# Mutating a minibinder against a KilAC domain protein

The target is a phage antirepressor KilAC domain-containing protein from Gammaproteobacteria.

Target sequence: MNRDLNQAAAVLGIGPRKLRDQLRERGIINHQGELACRYRDKGHLYTETRSRWNKAIKGWSHYGVVIVTEAGIGWLAQQLAKPIVQKDAA

Starting binder: DELVRVRARAQLTPRDAGADDERTREVPVAVFRRDGRLHARVRIGNRTHTARFDRGRVSFRNLRLDDRRVDLRVAIDEDDDDTTLSVSFPPQ

This is the structural model for those sequences.
Amino acid sequence: MNRDLNQAAAVLGIGPRKLRDQLRERGIINHQGELACRYRDKGHLYTETRSRWNKAIKGWSHYGVVIVTEAGIGWLAQQLAKPIVQKDAA
Amino acid sequence: DELVRVRARAQLTPRDAGADDERTREVPVAVFRRDGRLHARVRIGNRTHTARFDRGRVSFRNLRLDDRRVDLRVAIDEDDDDTTLSVSFPPQ
Repeated sequence: MNRDLNQAAAVLGIGPRKLRDQLRERGIINHQGELACRYRDKGHLYTETRSRWNKAIKGWSHYGVVIVTEAGIGWLAQQLAKPIVQKDAA
Repeated sequence: DELVRVRARAQLTPRDAGADDERTREVPVAVFRRDGRLHARVRIGNRTHTARFDRGRVSFRNLRLDDRRVDLRVAIDEDDDDTTLSVSFPPQ
């Protein structure tokens, strides 16, 4: 149902690195891969906090991931079909 | 009996267009074992909400965070060698 960006890229039929590059270029995620404020609370994308046990340090590692909803898949497909905002031939 | 603590990030959009800013709120979440069962504890302000996991998941609905209501979901996936805790504030 809800997908991380790697899973969303697979559904959209593009590479996960290309998806992230597109999201960054379009301002949907920032340079550090975090969801931009403008796109929060829209029902398409959200952030999940994850913690994973790290055996090497005997401790928890904490990180955030961007999650794509079912509605977000269709929304992303539409966004990726649009030209980037600074296109000359508007 | 506490297994893990995480500070979950709630990214809130202001209700009004002119509100000061979009704020990230950190919500402490702890997972612990009591009477052989996993529980999650969520702290918001001075309020504490506790619930037992069911099949590796627990939901807290209609929590008051600042001036709005949020849902919070906690999931834990325990494999032989891996434990992953996920905390999210899904859209309502």

The site centres on target strand residues Y46 to W53, with R40, D41 and W60 nearby. The binder pairs with this strand through backbone hydrogen bonds from its own T83, L85 and V87.

All structures and outcomes are computed rather than measured, with each effect found by comparing predicted interfaces. Each variant is compared with the working design, initially the starting binder.

## E to Q at position 22, V to Q at position 87

Binder E22 rests against target C37, and binder V87 pairs with target T49. What do two glutamines do?

Prediction: The variant comes out far behind, with no reliable placement on the target. A polar side chain at 87 may unsettle the pairing strand, though neither mutation is isolated.

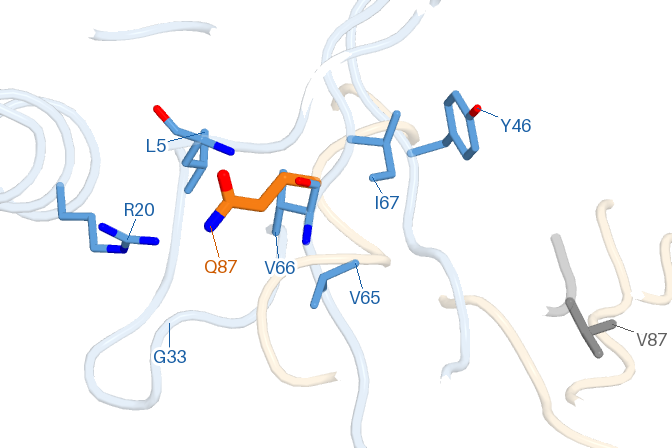
V to Q at position 87, overlaid on the earlier pose (old side chain gray, new orange), with target residues including Y46, V65 and I67 in blue. Here and below, any dashes link polar atoms that lie close in one sampled model; a bond that most other predictions lack is treated as absent in the text.

## Q to D at position 11, R to N at position 68

Binder Q11 hydrogen-bonds to target R40 and T47, while binder R68 forms a salt bridge with target D41. Does altering these charges matter?

Prediction: The modelled interface holds level. Binder D11 gains a salt bridge to target R40, perhaps offsetting the lost bonds to T47 and D41.

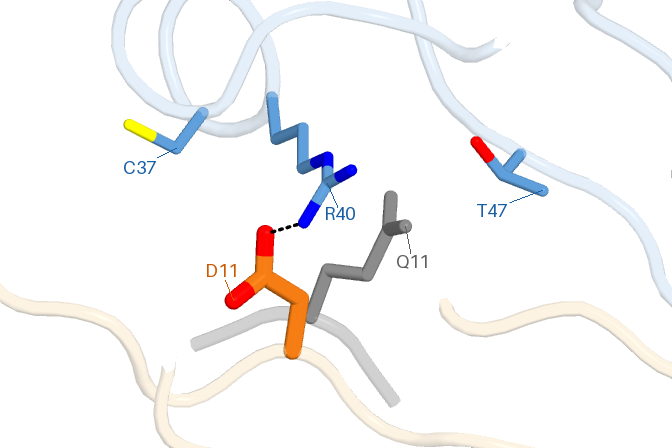
Q to D at position 11, with target C37, R40 and T47.

## Q to T at position 11, P to L at position 91

Binder Q11 bonds to target R40 and T47, and binder P91 lies against target G43 and Y46. How do their replacements fare?

Prediction: Binding is predicted to be weaker. No dependable arrangement emerges, so contacts cannot explain why.

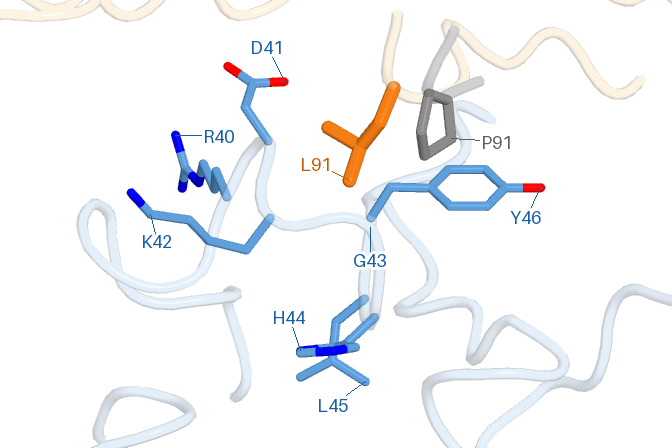
P to L at position 91, with target G43 and Y46.

## T to I at position 84, P to Y at position 91

Binder T84 grazes target S51 and R52, while binder P91 meets target G43 and Y46. What does extra bulk do?

Prediction: Neither design comes out ahead. Binder I84 settles against target R52, while binder Y91 only brushes target D41. Gains and losses may cancel.

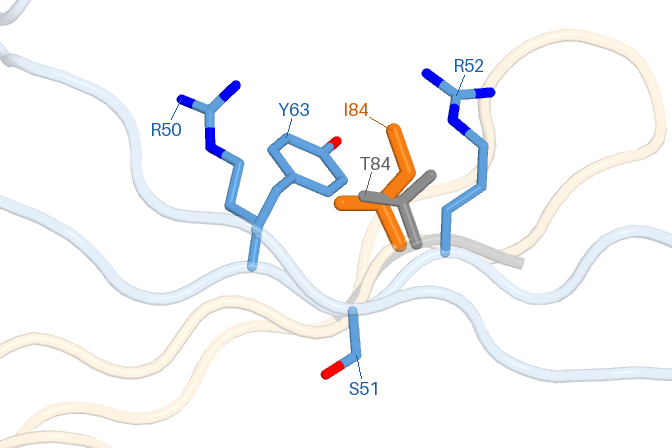
T to I at position 84, with target R50, S51 and R52.

## D to E at position 82, V to L at position 87

Binder D82 has no lasting contact, and binder V87 pairs with target T49. What if both grow longer?

Prediction: Expected binding hardly changes. Binder E82 reaches target R52 and binder L87 keeps the pairing, though some other contacts fade. Leucine may be tolerated because it is also hydrophobic.

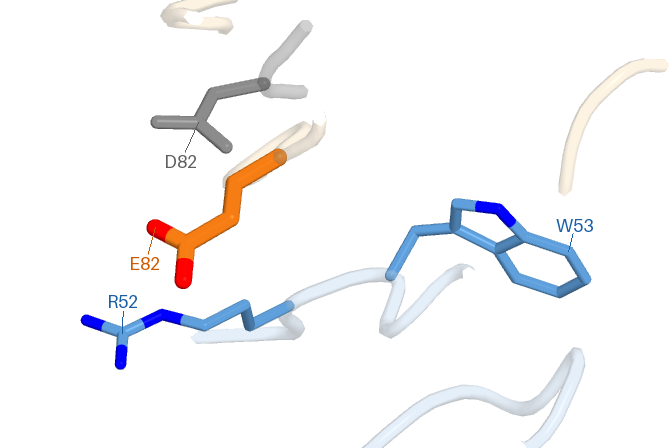
D to E at position 82, with target R52 and W53.

## Q to N at position 11, L to H at position 85

Binder Q11 engages target R40 and T47, and binder L85 pairs with target S51. How do a shorter amide and a polar ring compare?

Prediction: The modelled interface deteriorates sharply, leaving the binder's placement uncertain. Asparagine may fall short of its partners, or histidine may disturb the pairing strand.

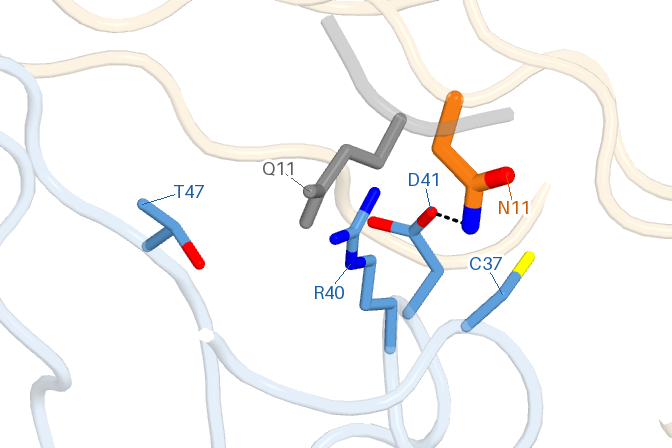
Q to N at position 11, with target R40 and T47.

## R to N at position 5, R to L at position 9

Binder R5 skims target H62, and binder R9's backbone bonds to target T49. What follows from removing both charges?

Prediction: The designs finish about even. Binder N5 has no stable contact, and L9 keeps the backbone bond, suggesting neither arginine side chain is essential.

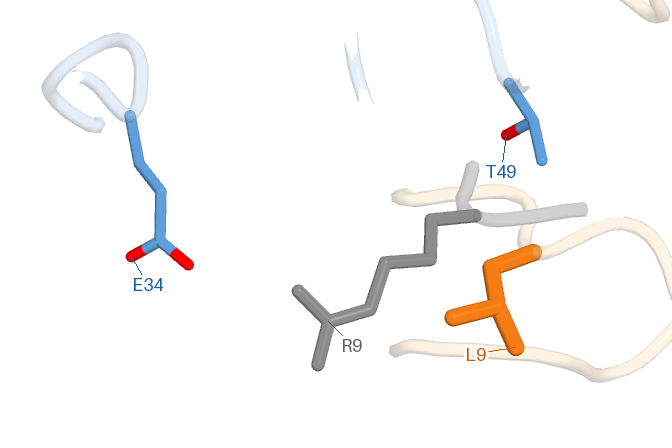
R to L at position 9, with target E34 and T49.

## Q to E at position 11, L to V at position 85

Binder Q11 bonds to target R40 and T47, and binder L85 to target S51. What do an acid and a smaller hydrophobe do?

Prediction: This variant is predicted to bind far more tightly and becomes the working design. Binder E11 forms a salt bridge with target R40 while keeping the T47 bond that the shorter aspartate loses. Binder V85 retains the pairing, and valine generally favors strands. Either mutation, or both, could be responsible.

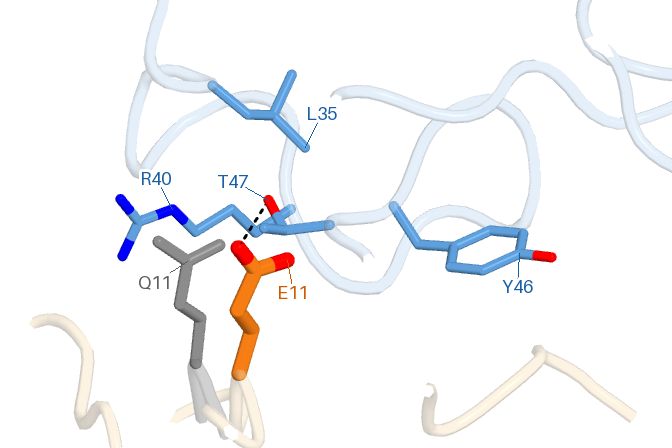
Q to E at position 11, with target R40 and T47.

## V to L at position 6, A to P at position 19

Binder V6 leans on target T49, while binder A19 sits in a loop without lasting target contact. Do these mutations register?

Prediction: The modelled interface improves, and both mutations join the working design. Binder L6 still meets target T49, and binder E11 adds a bond to target T47's backbone. Binder P19 gains no contact but may stiffen its loop.

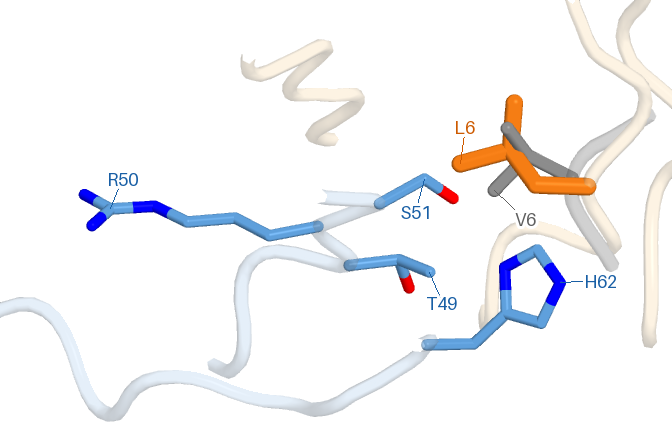
V to L at position 6, with target T49 and S51.

## T to V at position 13, T to I at position 84

Binder T13 touches target D41 and bonds to it through the backbone; binder T84 rests on target R50. Do their hydroxyls matter?

Prediction: Modelled binding stays about the same. Binder V13 keeps both contacts and I84 adds target R52, so the hydroxyls seem dispensable.

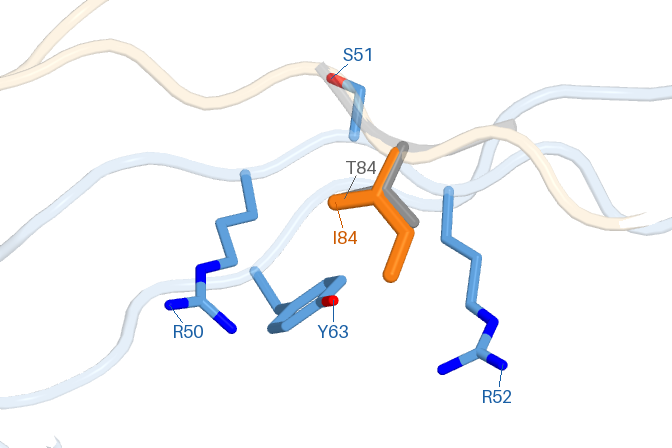
T to I at position 84, with target R50 and R52.

## T to V at position 13, R to H at position 69

Binder T13 engages target D41, while binder R69 has no regular target partner. How does this combination fare?

Prediction: It falls far behind, with binder V13 merely grazing target C37 and D41. Since the previous variant tolerates V13, suspicion falls on binder H69, perhaps acting through the fold.

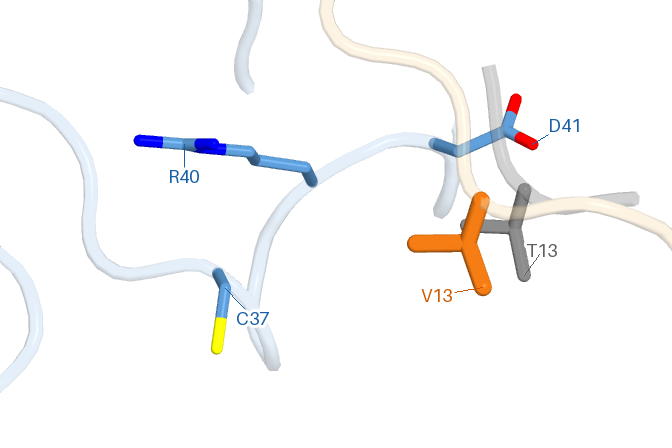
T to V at position 13, with target C37, R40 and D41.

## A to S at position 8, V to I at position 87

Binder A8 brushes target T49, the partner of binder V87. What do two small enlargements do?

Prediction: The variant comes out behind. Binder I87 stays paired, but L6 and R9 lose target T49, suggesting that their strand shifts.

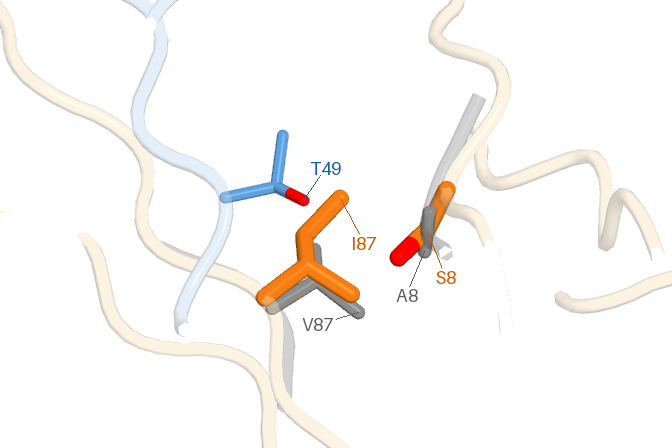
A to S at position 8 and V to I at position 87, with target T49.

## A to Y at position 8, T to I at position 24

Binder A8 lightly touches target T49, and binder T24 hydrogen-bonds to target R40. How do larger side chains compare?

Prediction: Much weaker binding is expected. Binder Y8 contacts target T49 while binder L6 loses it, and I24 lacks the hydroxyl to bond with target R40. Crowding or the missing bond may be responsible.

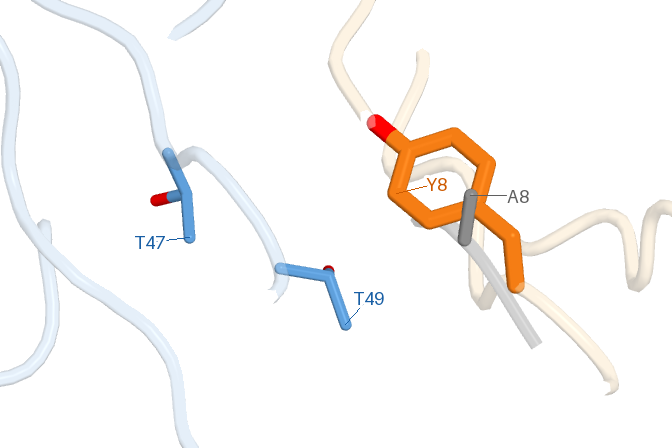
A to Y at position 8, with target T47 and T49.

## E to T at position 11, P to L at position 91

Binder E11 holds target R40 and T47, while binder P91 meets target G43, Y46 and T69. What happens on replacing them?

Prediction: The modelled interface deteriorates greatly, and no trustworthy placement remains. Losing the charge opposite target R40 plausibly contributes, though binder L91 may too.

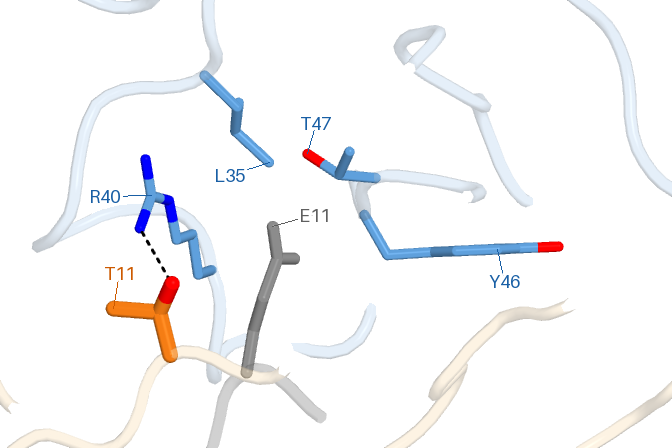
E to T at position 11, with target R40 and T47.

## L to I at position 6, D to N at position 82

Binder L6 contacts target T49, and binder D82 forms a salt bridge with target R52. Which design leads?

Prediction: They are roughly tied. Binder I6 also reaches target S51, while binder N82 touches target R52 and bonds to N54, possibly compensating for the bridge.

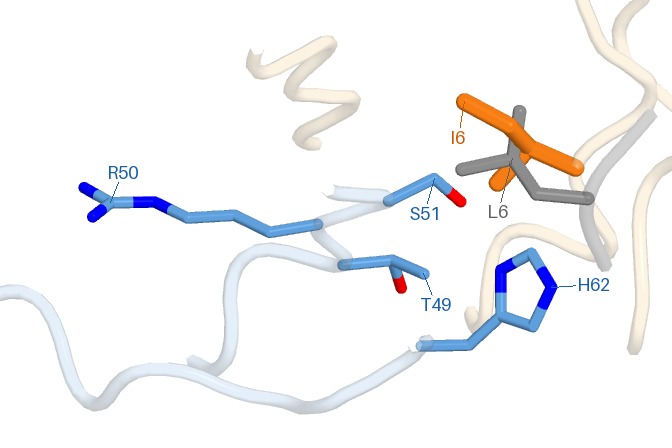
L to I at position 6, with target T49 and S51.

## V to I at position 4, R to Q at position 7

Binder V4 lies against target W60, and binder R7 skims target T49. Does the balance shift?

Prediction: Computed binding is essentially unchanged, probably because both replacements keep their predecessors' contacts.

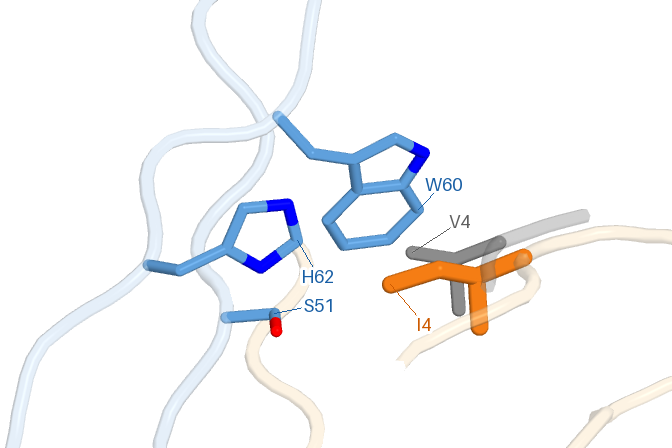
V to I at position 4, with target S51, W60 and H62.

## What this target wants from a binder

The best design comes out far ahead of the start in the prediction. It carries V to L at position 6, Q to E at position 11, A to P at position 19 and L to V at position 85.

Final binder: DELVRLRARAELTPRDAGPDDERTREVPVAVFRRDGRLHARVRIGNRTHTARFDRGRVSFRNLRLDDRRVDLRVAIDEDDDDTTVSVSFPPQ

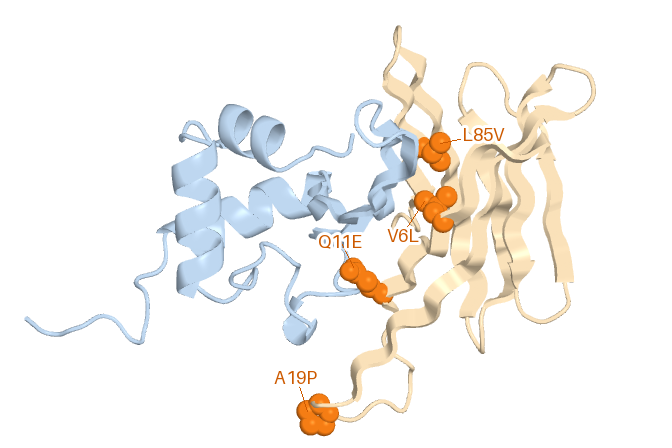
The final complex, with the target pale blue, the binder pale orange and mutated side chains as orange spheres.

The predictions favor a binder strand whose positions 83, 85 and 87 pair with target W53, S51 and T49, with valine at 85 and valine or leucine at 87. They also favor glutamate at binder position 11, reaching target R40 and T47, and aliphatic side chains at 4 and 6 against target W60 and T49. The favored design has proline at 19, although no mutation is tested alone.

The predictions disfavor variants with T or N at binder position 11, H at 69 or 85, Q or I at 87, S or Y at 8, Q at 22, I at 24, or L at 91. Each arrives with a second mutation, so the individual blame remains uncertain.